Side-chain replacements in a minibinder against a Selaginella moellendorffii repeat protein

The target is the pentacotripeptide-repeat region of a PRORP domain-containing protein from Selaginella moellendorffii. Its site spans helices and adjoining loops, and the 64-residue binder meets it with two helices. All structures and outcomes described here are computational predictions, and none has been confirmed by experiment.

Target sequence: MSKRTLVTWTALIAGYAHFGHGRDAIQIFHEMEVEGIDPDDLCFLKVISACTHIGLLEKALNYLLSMSSDHCLEPSQEHYVCVADGFGRIGNLKRAEEVIYGMPYKPNAEALGALLGACRIHPQNSPTIGKRAANQVLRDNNPKDVHRLLHIFT

Starting binder sequence: MFIIMLFQILLRRLKRSIRRLKRKIKNGKGTKKIRKRLKKFQRIYKKHFKVYKKQVKIYKAENQ

A model of the two together, with the target as the first chain:
Amino acid sequence: MSKRTLVTWTALIAGYAHFGHGRDAIQIFHEMEVEGIDPDDLCFLKVISACTHIGLLEKALNYLLSMSSDHCLEPSQEHYVCVADGFGRIGNLKRAEEVIYGMPYKPNAEALGALLGACRIHPQNSPTIGKRAANQVLRDNNPKDVHRLLHIFT
Amino acid sequence: MFIIMLFQILLRRLKRSIRRLKRKIKNGKGTKKIRKRLKKFQRIYKKHFKVYKKQVKIYKAENQ
């Protein structure tokens, strides 16, 4: 291919990540950077997702931080949630919670849902984290979101 | 502890990027794009520093 756009690179990264080839997705991201193509928010979301799905959580965190520190990009809640989901899947609920409550946003329904979902999967790891997230859902959300999120505990 | 460490890493990296752009401006390479980028890094640093200080306060209160 004689030229590659950010859209093409992002599609390649997303495709490899989707089919479980996360290390290849990471390599493609690096090749994109070597060719001088600047990543955007979506591109970072795809490479962070690739990292979390293969358990490379330190690398996922490094990508998340580099958005701000190296690229002048402010991660959305979706980027933070992606990393927190990674920690939740391996049972590290404390770090998942710290990522969600450490972001410079009030946690939205998706963020709290990620914590509640992790607590359902690992009920013995940190019951206080699930209770805290559920109480915030009740305090902050409309009835539709509350109903959906609290279903995880029933 | 984990979140405090993450903020420390982020703030250190942001400071490094800010210093790099200030050096470019000092060396006569301060284009409009570079100055706008510097302001954005400084805004991001200030925002995260506020959150960092809040998290340090919470940590100290929990570990008395």

The site includes target L61, L65 and F87, a polar stretch from S68 to E74, and the segment from R95 to P104. The first binder helix presents residues from F2 to S17, and the second presents R37 onward. Each design is made from, and compared with, the best so far, called the working design.

The first design combines I9W and L14T, which leave the predicted hold on the target looser than that of the starting binder. Tryptophan lies against target L65 as isoleucine did, so its bulk finds no new partner, while the smaller, polar threonine only grazes target S69. Binder R13 trades its hydrogen bond to target N62 for a salt bridge with target D70, and binder I3 loses its backbone hydrogen bond to target E98.

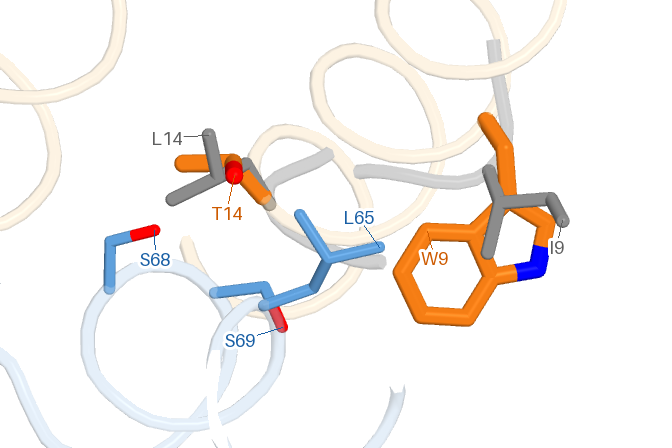
I9W and L14T near target L65, S68 and S69, with old side chains gray, new ones orange and target residues blue. These views use one predicted model apiece and draw its polar contacts as dashes; a bond that most other predictions lack is treated as absent in the text.

Next to the working design, the R13Q and R37N variant is predicted to bind far worse. Binder R13 had hydrogen-bonded to target N62, and binder R37 to the backbone of target D70. The model cannot place the variant reliably, so its contacts are unknown. Both amides are shorter than arginine and uncharged, and may fail to reach these partners.

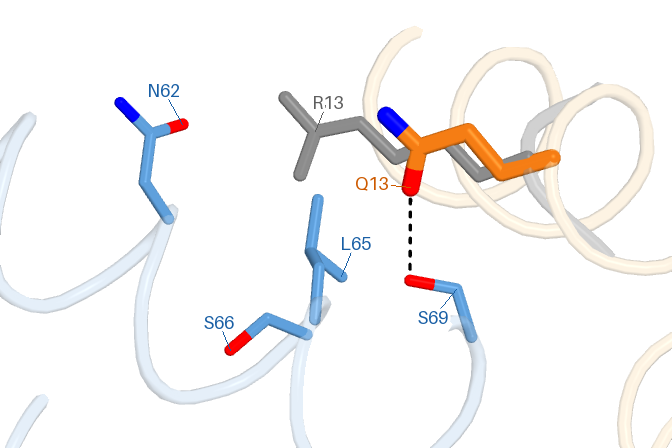
R13Q with target N62, L65, S66 and S69.

The I3T and L10F replacements severely compromise predicted affinity. Binder I3 had rested against target E98 and G102, and binder L10 against target L65, both in the first helix. Again no dependable binding arrangement emerges. Threonine offers less nonpolar surface and phenylalanine demands more room, but the two effects cannot be separated.

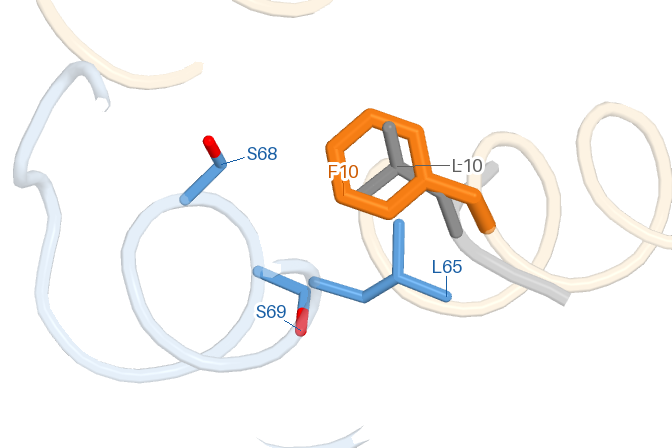
L10F beside target L65, S68 and S69.

Q8E with K40R leaves the modelled hold much tighter, and this variant becomes the working design. Position 8 has no lasting contact with the target as either residue. In the second helix, arginine repeats what lysine did, lying against target C72 and hydrogen-bonding to its backbone. Binder F2 gains a backbone hydrogen bond to target E98, while binder F7 and H48 ease away from target G102 and P104, respectively. These shifts do not readily explain so large a gain.

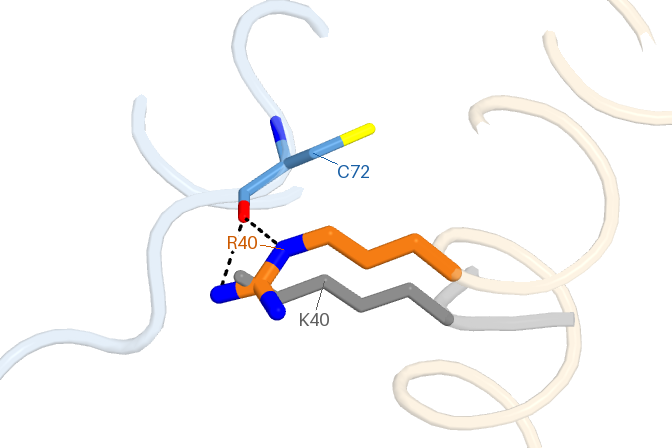
K40R next to target C72.

Compared with this new working design, the F7Y and R40K variant is predicted to bind better, and it is carried forward. Phenylalanine only skimmed target Y80, G102 and P104, whereas tyrosine settles against target G102 and hydrogen-bonds to its backbone. The added hydroxyl is a plausible source of the gain, since glycine leaves its backbone accessible, although the replacement is not tested alone. The restored lysine keeps the contacts with target C72, so arginine appears unnecessary there. Q8E stays in place.

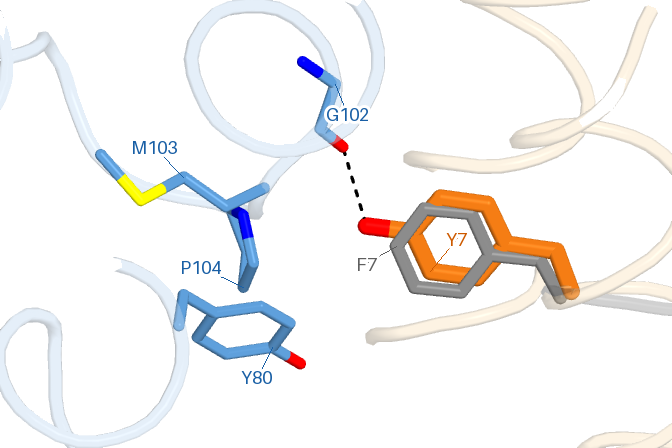
F7Y among target Y80, G102, M103 and P104.

The I9Y and F41Y replacements lower predicted affinity. Binder Y9 simply inherits the contact with target L65. Binder F41 had covered target S69, D70 and C72; the tyrosine keeps C72 and hydrogen-bonds to the S69 backbone but gives up D70. Binder R13 again switches from target N62 to D70, and binder R37 loses its bond to the D70 backbone. A new hydrogen bond may be worth little when existing ones are displaced.

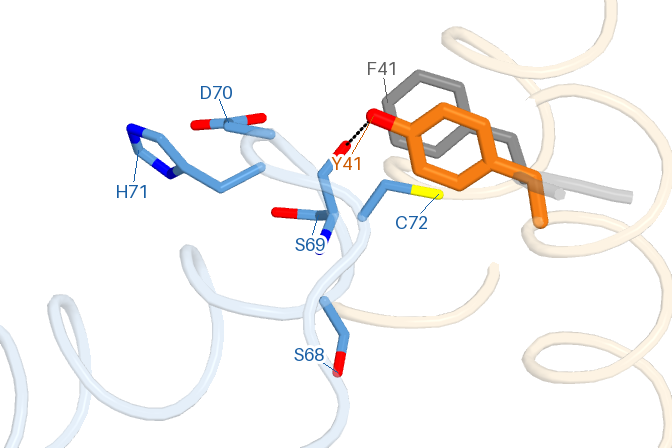
F41Y along the target stretch from S68 to C72.

S17E with V51S loosens the computed hold on the target. Binder S17, in the first helix, had hydrogen-bonded to the backbone of target S69. Glutamate cannot donate that bond and makes only a glancing contact. Serine at position 51 still touches target P104, though with less nonpolar surface than valine. The bond from binder R13 to target N62 also disappears.

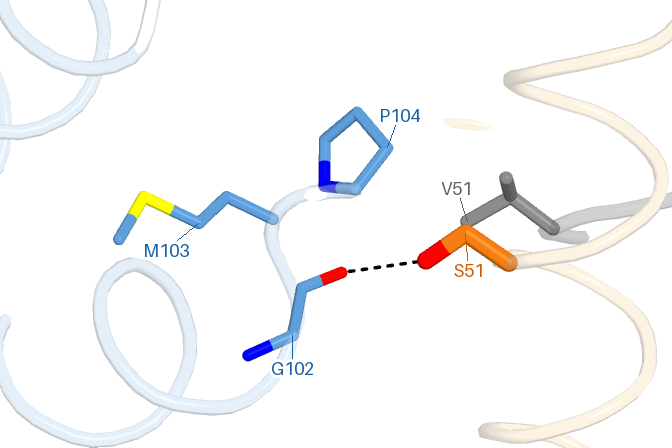
V51S facing target G102, M103 and P104.

Against the working design, the L6F and R13Y variant is expected to bind far worse. Phenylalanine adds target L64 to the L61 and L65 contacts of binder L6. Tyrosine lies on target L65 and S69, but lacks the charge of arginine and its bond to target N62. Binder L10 loses touch with target L65, and binder I3 loses its bond to target E98, suggesting that the rings disturb the seating of the first helix.

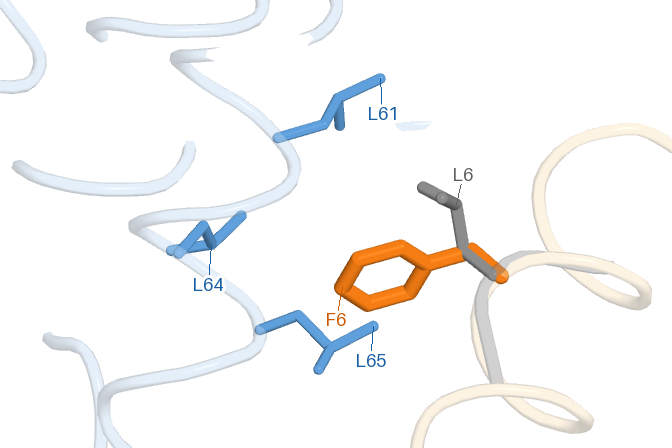
L6F against target L61, L64 and L65.

The K47H and V51I replacements, both in the second helix, leave predicted affinity about unchanged, and neither is kept. Histidine gives up the salt bridge between binder K47 and target E74, while isoleucine preserves the contact of valine with target P104. Either the salt bridge contributes little, as is common for exposed charge pairs, or the larger nonpolar side chain offsets its loss.

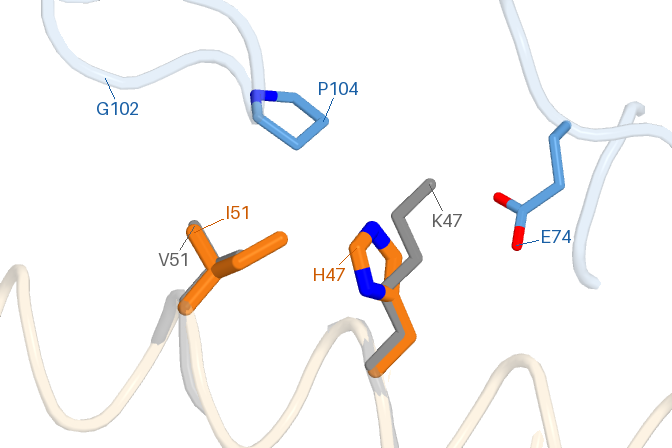
K47H and V51I with target E74, G102 and P104.

L10M with Q55P leaves the modelled hold much looser. Methionine keeps the contact of leucine with target L65 and extends to target S68. Binder Q55 rests against target G102 in the working design, and proline does not maintain this contact. Proline also lacks the backbone amide hydrogen that a helix uses, so distortion of the second helix is a reasonable explanation, though methionine may share responsibility.

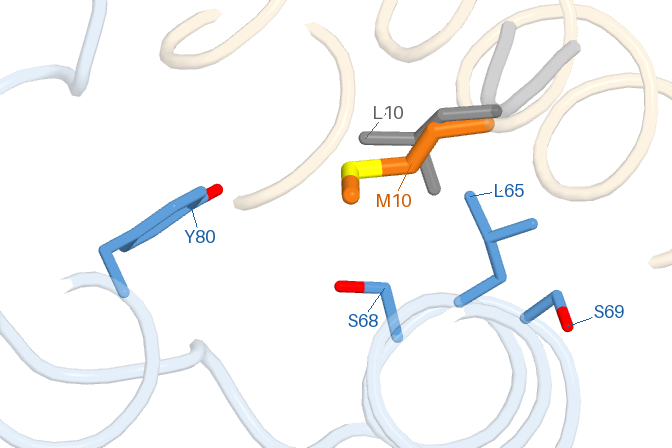
L10M near target L65, S68, S69 and Y80.

Relative to the working design, the S17D and F41M variant is predicted to bind far worse. Aspartate loses the hydrogen bond from serine to the target S69 backbone and puts a negative charge close to target D70, where repulsion is likely. Methionine retains target S69 and C72 but, unlike phenylalanine, misses D70. Both acidic replacements at position 17 thus forfeit the same bond, each in a design that fares worse.

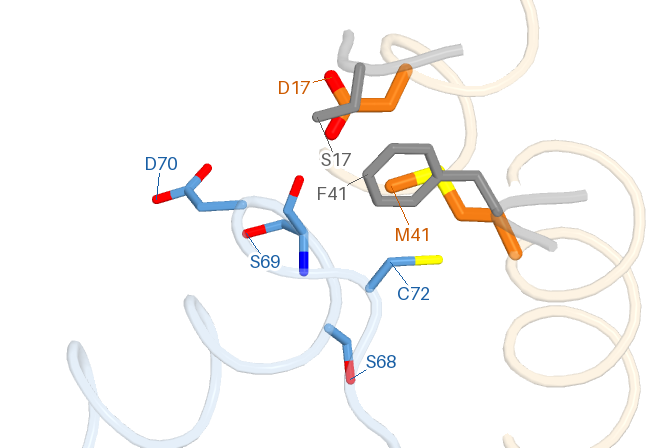
S17D and F41M around target S68, S69, D70 and C72.

The L10F and R13K replacements sharply reduce predicted affinity. Phenylalanine reaches beyond target L65 to L64 and P75. Lysine keeps the positive charge and the contact with target S69, but not the bond that arginine made to target N62, which hints that charge alone is insufficient. Binder Y7 also moves its hydrogen bond from the target G102 backbone to target Y80, perhaps because the larger ring at position 10 shifts the helix.

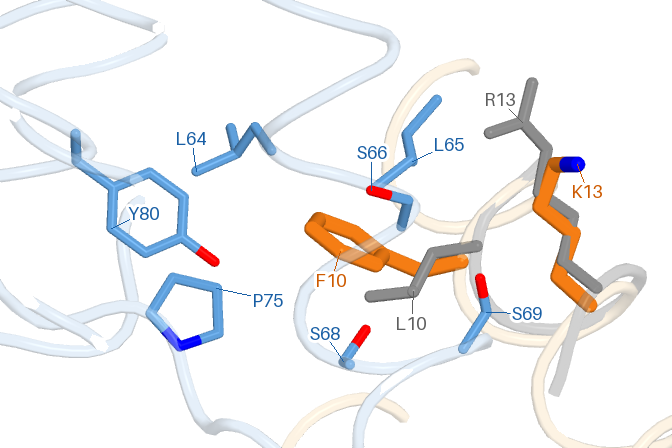
L10F and R13K with target residues including L64, L65, S69, P75 and Y80.

R13E with L14A greatly loosens the computed hold. Both original side chains lay against target S69, with arginine also bonding to target N62, and the variant has no trustworthy modelled position on the target. Glutamate reverses the charge in the neighborhood of target D70, and alanine removes most of a nonpolar side chain. Either could be costly.

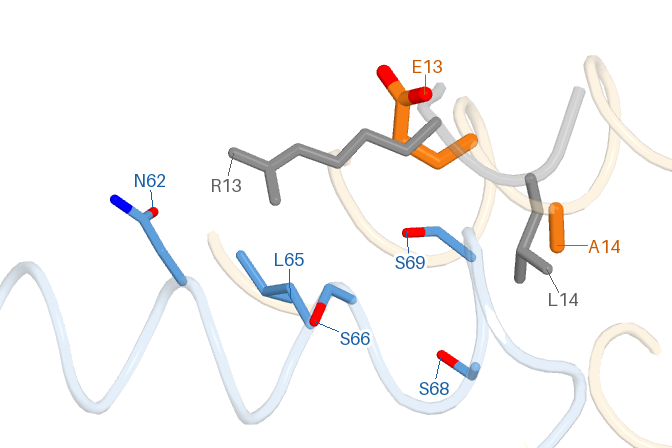
R13E and L14A opposite target N62, L65, S66, S68 and S69.

The I34V and K53Q variant is predicted to bind about as well as the working design, which is retained. Both positions belong to the second helix, and neither engages the target consistently before or after replacement. Trimming a methyl group and removing a charge at these positions appear to matter little.

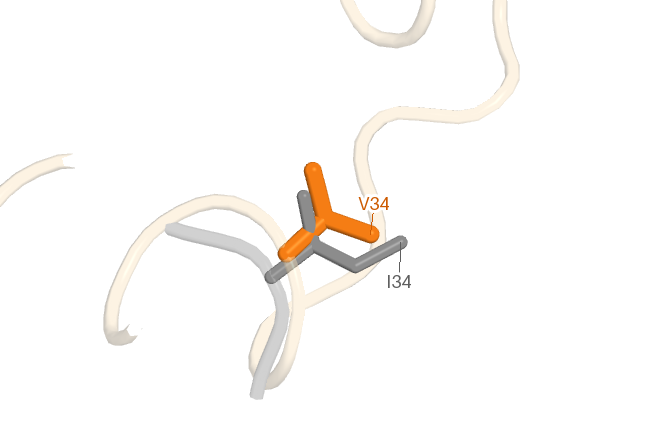
I34V, with no target residue close enough to be drawn.

The K40W and I44W replacements compromise predicted affinity. Binder W40 spreads over target S68, C72 and L73, but loses the bond from lysine to the C72 backbone. Binder I44 had touched target C72 and E74; W44 keeps E74, reaches P75 and hydrogen-bonds to S68. Meanwhile binder F41 leaves target D70 and binder V51 leaves target P104, so the large rings may gain local contact at the expense of the fit along the second helix.

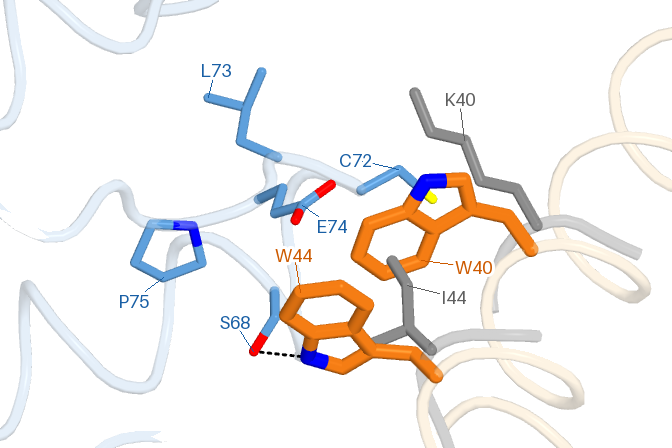
K40W and I44W over target S68, C72, L73, E74 and P75.

I3H with L10K leaves the predicted hold much looser. Histidine touches target Y101, abandoning the contacts of isoleucine with target E98 and G102. Lysine stays against target L65 and hydrogen-bonds to target Y80 and the G102 backbone, yet brings a charge into a largely nonpolar setting. Binder F2 loses target L61, F87 and its bond to E98. The new polar contacts apparently fail to make up for unseating the start of the first helix.

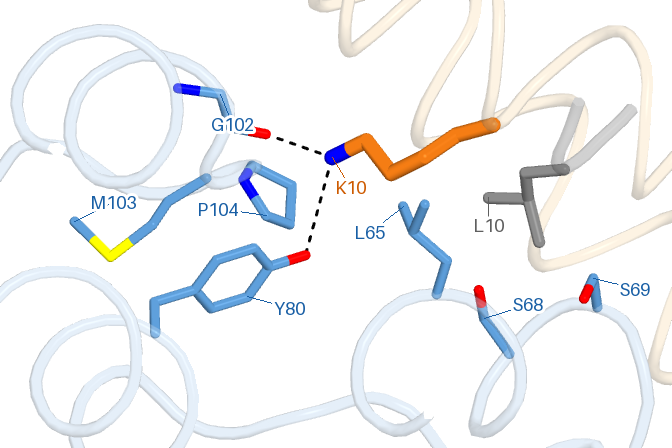
L10K with target residues including L65, Y80, G102 and P104.

The best design overall is the fifth, which differs from the starting binder by F7Y and Q8E. It is predicted to bind far better than the start, and its interface is modelled with confidence.

Final binder sequence: MFIIMLYEILLRRLKRSIRRLKRKIKNGKGTKKIRKRLKKFQRIYKKHFKVYKKQVKIYKAENQ

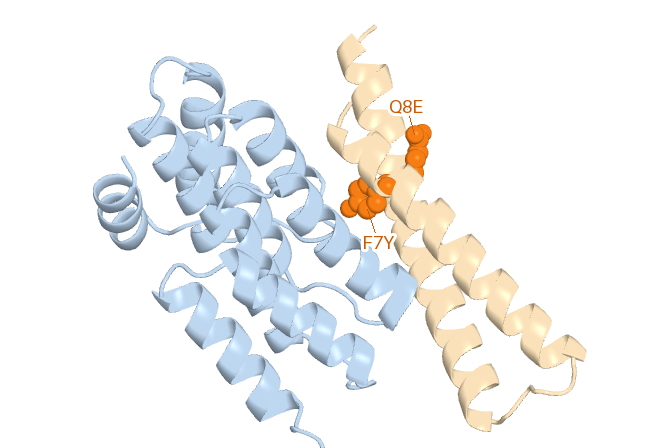
The final complex, with the target pale blue, the binder pale orange and the side chains that differ from the start as orange spheres.

Because replacements come in pairs, the preferences of individual positions remain inferences. The predictions favor a nonpolar face on the first binder helix: F2 against target L61, F87 and R95, I3 against target E98 and G102, and medium-sized aliphatic residues at positions 6, 9 and 10 around target L65. Tyrosine is favored at position 7, where it bonds to the target G102 backbone. Glutamate at position 8 accompanies the largest gain, without a contact to explain it.

Around target N62 to C72, the predictions favor binder R13 for its bond to N62, L14 against S69, and small hydrogen-bonding S17 at the S69 backbone. On the second helix they favor R37 and lysine or arginine at position 40 as long donors to the target backbone, F41 and I44 against target C72, and valine or isoleucine at position 51 against target P104. Binder positions 34, 47 and 53 appear more tolerant. The predictions argue against replacing binder R13, placing acidic residues near target D70, making positions 3 and 10 polar, putting proline in a helix, and substituting bulky rings where smaller side chains already fit.